The binder in this study covered a mostly helical surface of a bacterial rubrerythrin. The patch ran from the start of the target's chain, along its first helix, and across to a second helix and the loop leading into it, mixing greasy side chains with polar and charged ones. No binding was measured, and every structure and outcome here was computed.

The target's sequence: MNVFDLAMEMEKNGEKYYRQLAEKTTNSGMKNILGMLAEDEVKHFQILQKLKDSSQVELLSTPILSGSKNVFQQLYDNKNWDDIPVNQVDLYKKAREIETNSFNFYMEKARAHTDPATQKMFFLIAEEEKRHEFLLDHIIQFVSRPQTWLENAEFNHLDQY

The starting design, a 63-residue minibinder: MLTTEDLIDNAEFLEEQIRFLERLLAKARAEGAEQDIIEYLENQIALHRRQLRETREKIEAQQ

Computed backbone of the complex, before any changes:
């Protein structure tokens, strides 16, 4: 098992966790945001597989913050917040912890790696994991007080990353 | 203010994560992985086991 194998397993586990969270919520907006997070983990897995195979690879940035903001705007416009279970806050805190650990892992391995293409890609993945962490921080606030958070348009804070 | 049901869900999550990490650690040892990979997995398992123990204590305190 090398660093690419470990990273690939971690990304697959992260995808699984986001899809399990999506199954635990009935709110279609939250399912959509969790699906976007899961698809970013799939993208990272595919990048790591190409790096392991010494293939050239480009990371196409995912506009996950603006996409999530649009979902929250729709929830506000449609007053669609009655099915947000505030009792799941700790599950989103665990997701944020996974993202923090992933960020630290990629930063550490990027600094230690000698191949410039791999090092650059690990930094780019770490930047995406940091955006996931930032998004989850706001999701945690939202699920703690869904109506107030939406009515105060706090989803606009996602523009300030 | 977590309910007993919330705490049980959290414990199940931690149990799944520990099983995943333990399978990876076993594979890493069998394949002769570098020591930094082994140590990373060991540290993650220890952290999750501590969190699981704390969660189980909260469940017992509510029952």
């Amino acid at each position: 098992m090398n660093v690419f194998d470990l990273a690939m397993e971690m990304e697959k586990n992260g995808e699984k966790y986001y899809r399990q969270l999506a199954e635990k919520t009935t709110n279609s907006g939250m399912k959509n945001i969790l699906g976007m997070l899961a698809e970013d983990e799939v993208k990272h897995f595919q990048i790591l597989q190409k790096l392991k195979d010494s293939s050239q690879v480009e990371l196409l940035s995912t506009p996950i913050l603006s996409g999530s903001k649009n979902v929250f705007q729709q929830l506000y416009d449609n007053k669609n917040w009655d099915d947000i279970p505030v009792n799941q806050v700790d599950l989103y805190k665990k997701a944020r912890e996974i993202e923090t650990n992933s960020f630290n892992f990629y930063m550490e391995k990027a600094r230690a790696h000698t191949d410039p293409a791999t090092q650059k890609m690990f930094f780019l993945i770490a930047e995406e994991e940091k955006r996931h962490e930032f998004l989850l921080d706001h999701i945690i606030q939202f699920v703690s007080r869904p109506q107030t958070w939406l009515e105060n348009a706090e989803f606009n804070h996602l523009d300030q990353y | 203010m977590l309910t007993t049901e919330d705490l049980i869900d959290n414990a199940e999550f931690l149990e799944e994560q520990i099983r995943f990490l333990e399978r990876l650690l076993a594979k890493a040892r069998a394949e002769g992985a570098e020591q930094d990979i082994i140590e990373y997995l060991e540290n993650q398992i220890a952290l999750h086991r501590r969190q699981l123990r704390e969660t189980r204590e909260k469940i017992e305190a509510q029952q």

The binder met this surface with two helices. A script made each candidate by changing the best design so far, called the template.

The first candidate changed Glu16 to Lys, Ala28 to Arg and Tyr40 to Val. Glu16 had grazed the target's Gln20, Ala28 had rested on its Met1, and Tyr40 on its Met10 and Phe105. The predicted verdict was that this binder bound far worse. No reliable pose emerged. Valine may be too small to replace the ring, but any of the changes could have been responsible.

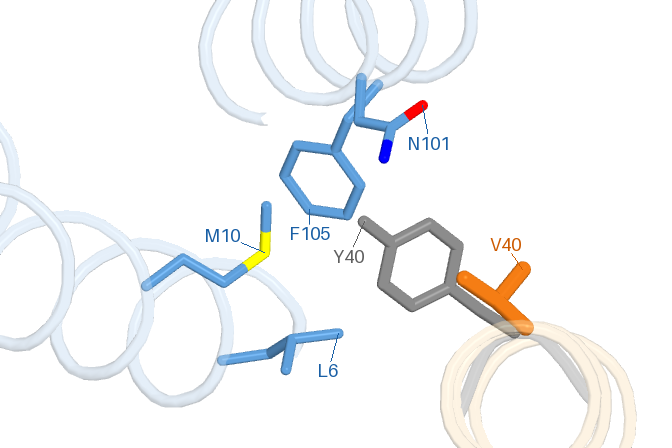
Tyr40 to Val, laid onto the template's pose near the target's Leu6, Met10, Asn101 and Phe105, with the old side chain gray, the new one orange and target residues blue. These views use one predicted model apiece and draw its polar contacts as dashes; only those that persist from model to model count as bonds in the text.

Next came Leu14 to Gln, Glu31 to Val and Tyr40 to Ile. Leu14 had leaned on the target's Lys94, Glu31 had hydrogen-bonded to the backbone of its Met1, and Tyr40 had covered its Met10 and Phe105. Modelled binding deteriorated sharply, and the placement was again uncertain. Losing greasy contact, a hydrogen bond or both could explain it.

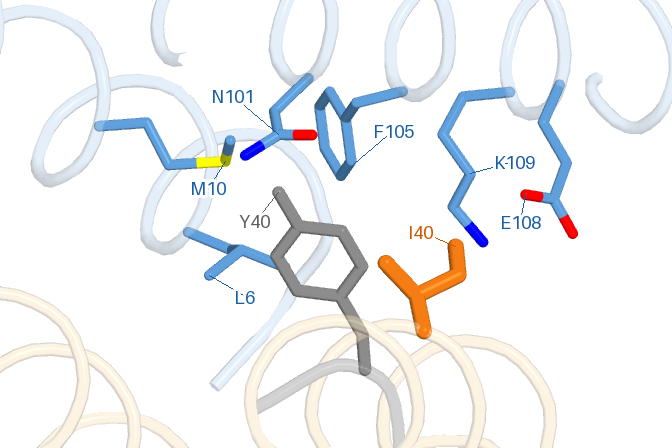
Tyr40 to Ile, near the target's Leu6, Met10, Asn101 and Phe105.

Another candidate combined Asp6 to Glu, Glu16 to Gln and Ala33 to Ser. Asp6 had hydrogen-bonded to the target's Asn87, while Glu16 and Ala33 had only brushed its Gln20 and Met1, respectively. Relative to the template, this was a better predicted binder, and it took over. Ser33 nestled against Met1 and hydrogen-bonded to its backbone, though Glu6 made little contact and the binder's Gln44 and Gln51 lost hydrogen bonds. A firmer hold on the target's chain end is a plausible, unisolated cause.

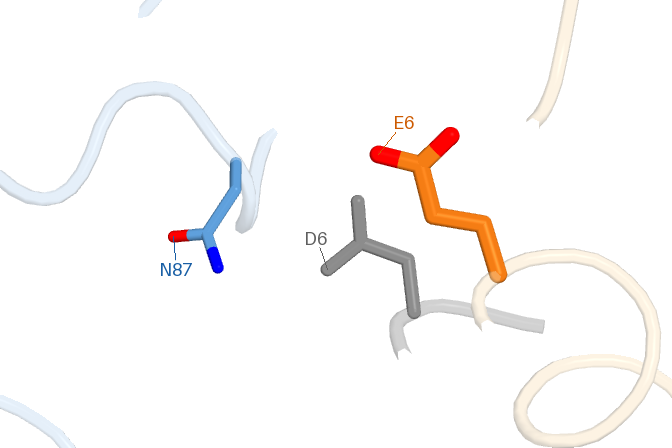
Asp6 to Glu, beside the target's Asn87.

Ser33 to Asp was then paired with Gln51 to Arg. The serine had held the target's Met1, and the glutamine had skimmed its Glu97. The pair was predicted to hurt binding badly. Yet Asp33 kept the serine's contacts and Arg51 formed a salt bridge with Glu97, so the contacts did not explain the drop.

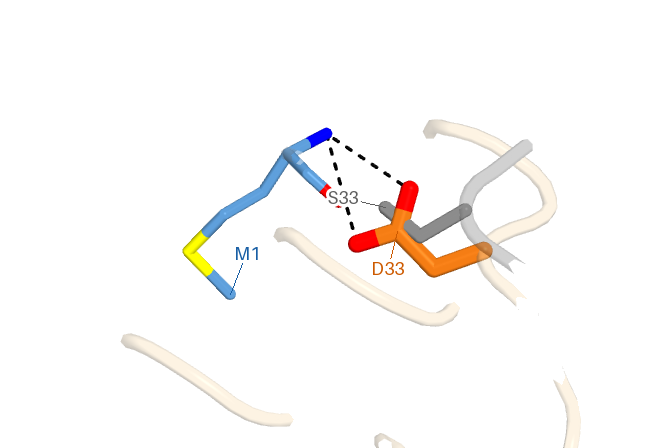
Ser33 to Asp, beside the target's Met1.

The following candidate changed Phe13 to Leu, Glu31 to Lys and Asp36 to Glu. Phe13 had lain against the target's Tyr17, Lys94 and Ile98, Glu31 had bonded to its Met1 backbone, and Asp36 had paired with its Lys109. The model had it binding much worse, with no dependable pose. The charge reversal at position 31 was one suspect among the changes.

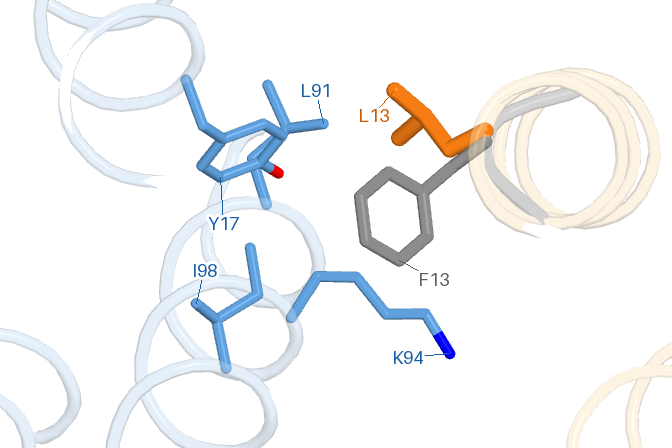
Phe13 to Leu, laid onto the template's pose near the target's Tyr17, Leu91, Lys94 and Ile98.

Phe13 to Met was tried alone, replacing the ring that met the target's Tyr17, Lys94 and Ile98. Predicted binding improved, making this the template. Met13 kept Tyr17 and reached the target's Gln20 and Leu91, while the binder's Gln16 gained a hydrogen bond to Gln20. A flexible, unbranched side chain may have let the helix settle more comfortably.

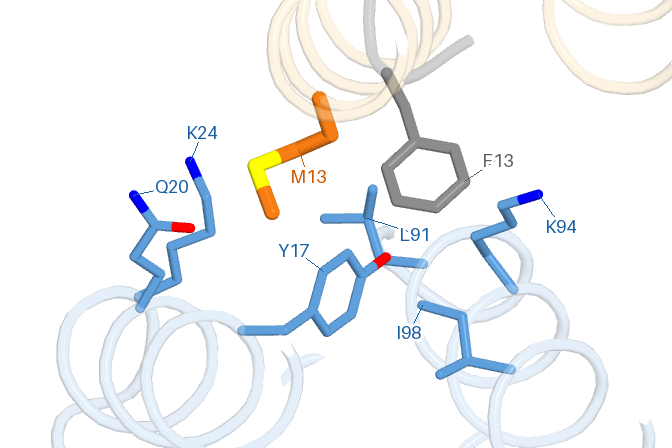
Phe13 to Met, among the target's Tyr17, Gln20, Lys24, Leu91, Lys94 and Ile98.

Gln16 to Glu came with Tyr40 to Phe. Gln16 had hydrogen-bonded to the target's Gln20, and Tyr40 had covered its Leu6, Met10 and Phe105. The result was a poorer predicted binder than the template. Both new residues kept those contacts, leaving the cause unclear, whether the added charge or the missing hydroxyl.

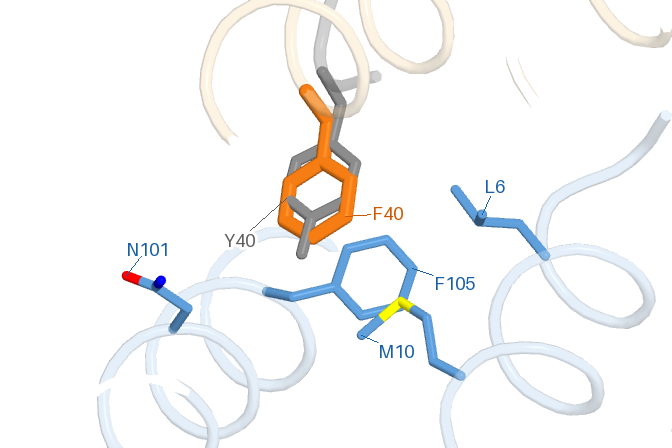
Tyr40 to Phe, near the target's Leu6, Met10, Asn101 and Phe105.

The next changes were Gln17 to Phe, Gln44 to Leu and Gln51 to Tyr. Gln17 had touched the target's Tyr17 and hydrogen-bonded to its Asn13, Gln44 had bonded to its Asn101, and Gln51 to its Lys94 and Glu97. Together they severely hurt computed binding, and no convincing pose remained. Greasier side chains probably left these polar target residues short of partners.

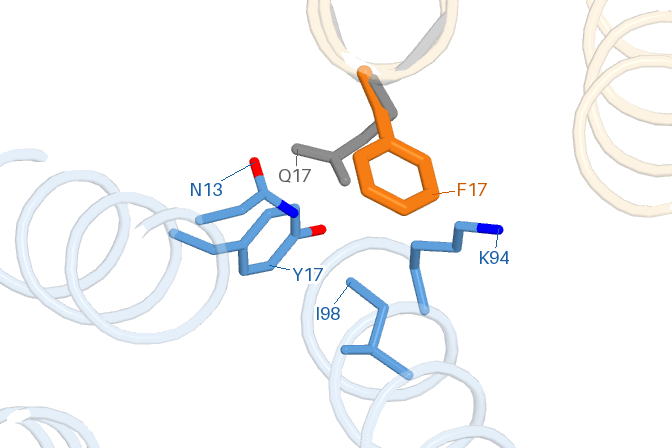
Gln17 to Phe, laid onto the template's pose near the target's Asn13, Tyr17, Lys94 and Ile98.

Glu31 to Arg, on its own, replaced the acid bonded to the backbone of the target's Met1. The binder was predicted to bind far worse and could not be placed with confidence. A chain's free amino end is usually positive and donates hydrogen bonds, which would suit glutamate but not arginine, or the earlier lysine and valine.

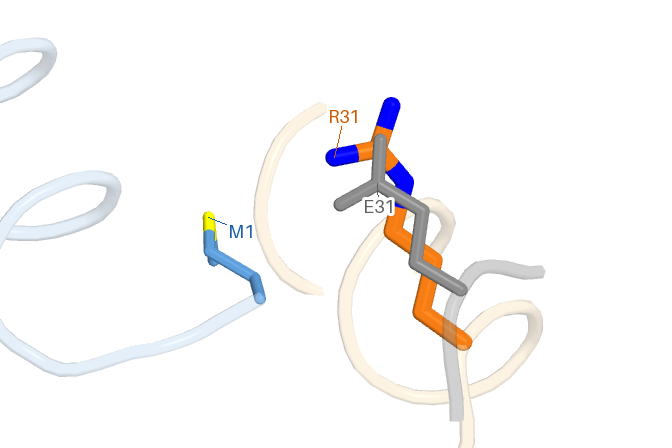
Glu31 to Arg, beside the target's Met1.

Gln17 to Asn shortened the side chain that met the target's Asn13 and Tyr17. Modelled binding deteriorated steeply. Asn17 kept the hydrogen bond to Asn13 but no longer touched Tyr17. Glutamine's reach may matter here, although that modest contact loss hardly accounted for so large an effect.

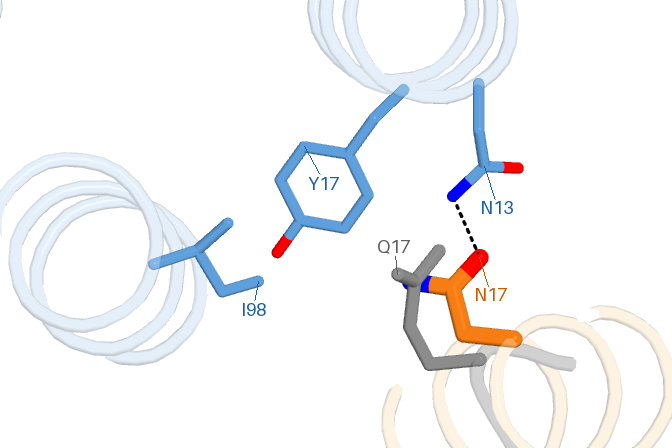
Gln17 to Asn, near the target's Asn13, Tyr17 and Ile98.

Met13 to Phe was combined with Tyr40 to Phe. The methionine had touched the target's Tyr17, Gln20 and Leu91, and the tyrosine its Leu6, Met10 and Phe105. Against the template, this made a weaker predicted binder. Both rings kept those partners, but the binder's Gln44 lost its bond to the target's Asn101, and its His48 let go of the target's Lys94. The fit may have shifted, consistent with the earlier preference for methionine.

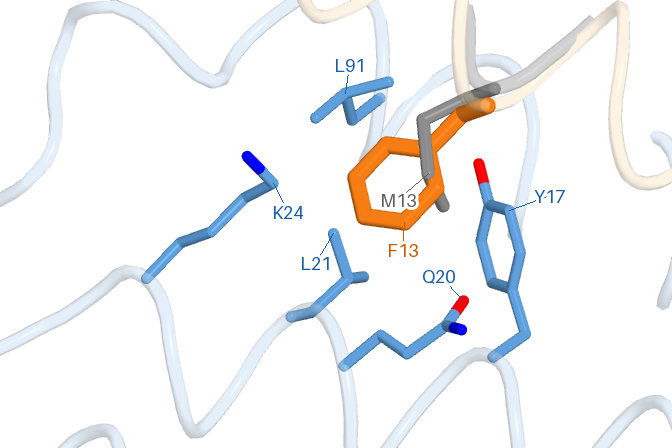
Met13 to Phe, near the target's Tyr17, Gln20, Leu21, Lys24 and Leu91.

Met13 to Leu, Gln17 to Ile and Ile37 to Gln followed. Met13 had met the target's Tyr17, Gln20 and Leu91, Gln17 its Asn13 and Tyr17, and Ile37 its Met1, Asn2 and Leu6. The combination was expected to do serious harm to binding, and it gave no trustworthy pose. It put a greasy residue at a polar site and a polar one at a largely greasy site, and either could have been costly.

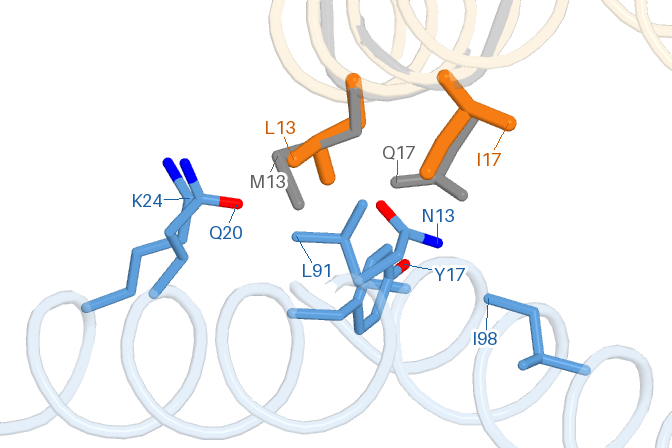
Met13 to Leu and Gln17 to Ile, laid onto the template's pose near the target's Asn13, Tyr17, Gln20, Leu91 and Ile98.

Glu6 to Arg reversed the charge of a residue resting on the target's Asn87. The model had it binding about the same, so the template stayed. Arg6 kept that contact and added a salt bridge to the target's Asp90. Such pairs often gain little near water, which competes for both charges.

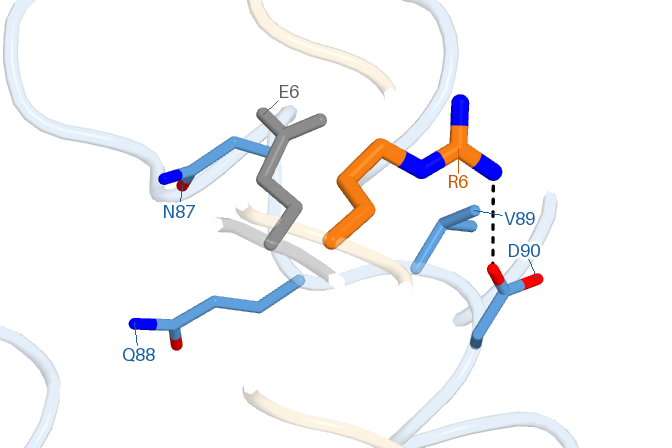
Glu6 to Arg, near the target's Asn87, Gln88, Val89 and Asp90.

Gln16 to Glu returned alongside Gln17 to Arg. Gln16 had bonded to the target's Gln20, and Gln17 had met its Asn13 and Tyr17. Predicted binding fell a long way. Both new residues kept the hydrogen bonds, Glu16 added a salt bridge to the target's Lys16, and Arg17 traded the target's Tyr17 for Ile98. However, the binder's Gln44 and His48 lost their bonds, suggesting that bulky arginine may have disturbed the second helix's fit.

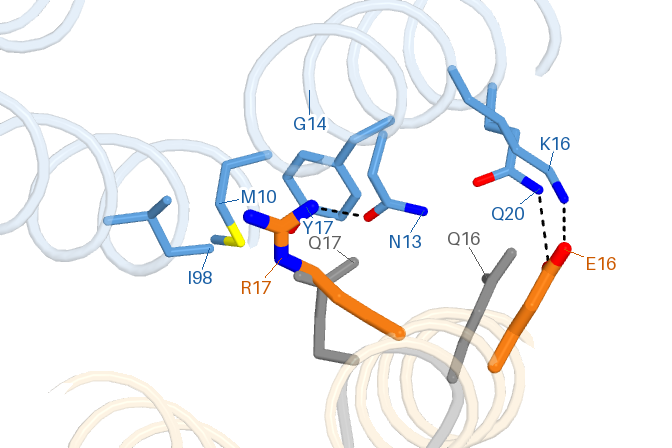
Gln17 to Arg and Gln16 to Glu, near the target's Asn13, Lys16, Tyr17, Gln20 and Ile98.

Another candidate changed Leu2 to Glu and Asn10 to Leu. Leu2 had rested on the target's Asp90, and Asn10 had only grazed its Asp90 and Leu91. This made a better predicted binder and became the template. Leu10 sat against both residues, and the binder's Glu6 now hydrogen-bonded to the backbone of the target's Val89 and Asp90. Those gains may have outweighed placing Glu2 near the like-charged Asp90, though neither change was tested alone. The binder's Gln17 also left the target's Tyr17, so that contact seemed dispensable.

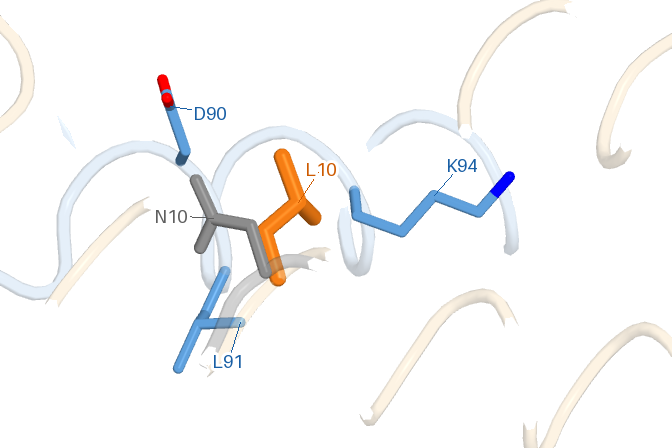
Asn10 to Leu, near the target's Asp90, Leu91 and Lys94.

Glu6 to Tyr replaced the acid that now touched the target's Asn87, Gln88 and Asp90 and held its Val89 and Asp90 backbone. The change hurt computed binding. Tyr6 kept the packing and hydrogen-bonded to Asp90, but the backbone bonds vanished. A carboxylate probably suited the backbone NH groups at the start of this target helix better.

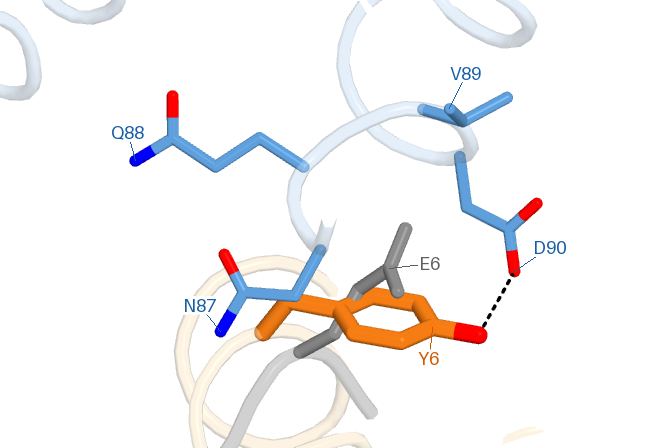
Glu6 to Tyr, near the target's Asn87, Gln88, Val89 and Asp90.

Glu6 to Phe removed the same backbone-bonding acid. This binder was predicted to bind worse. The ring lay against the target's Pro85, Asn87 and Gln88 without hydrogen bonding. The binder's Glu2 picked up a bond to the target's Asp90 backbone, apparently not enough to compensate.

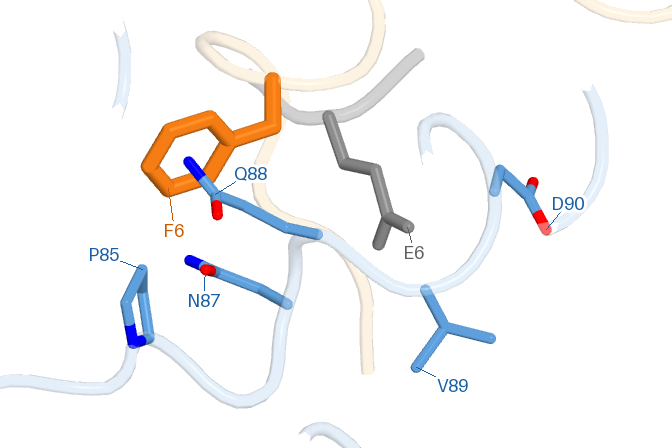
Glu6 to Phe, near the target's Pro85, Asn87, Gln88, Val89 and Asp90.

The best design overall carried Leu2 to Glu, Asp6 to Glu, Asn10 to Leu, Phe13 to Met, Glu16 to Gln and Ala33 to Ser. It was predicted to bind far better than the start, with a confidently modelled interface.

Its sequence: METTEELIDLAEMLEQQIRFLERLLAKARAEGSEQDIIEYLENQIALHRRQLRETREKIEAQQ

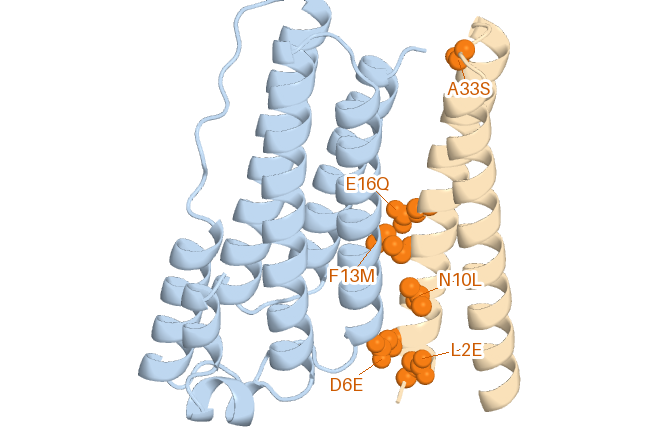
The whole final complex, with the target pale blue, the binder pale orange and the side chains that differ from the start as orange spheres.

The clearest preferences in these predictions come from single changes. They favor binder Glu31 at the target's Met1, Gln17 at its Asn13, flexible Met13 among its Tyr17, Gln20 and Leu91, and Glu6 at its Val89 and Asp90 backbone. Grouped changes give softer support to binder Leu10 on the target's Leu91, Ser33 at its Met1, Gln16 at its Gln20, Ile37 and Tyr40 over the greasy patch around its Leu6, and polar Gln44 and Gln51 facing its Asn101, Lys94 and Glu97.

The predictions argue against a positive charge at binder position 31, rings at position 6, and replacing Gln17 or Tyr40. They also discourage adding salt bridges for their own sake, since no candidate whose new side chain formed one improved on its template.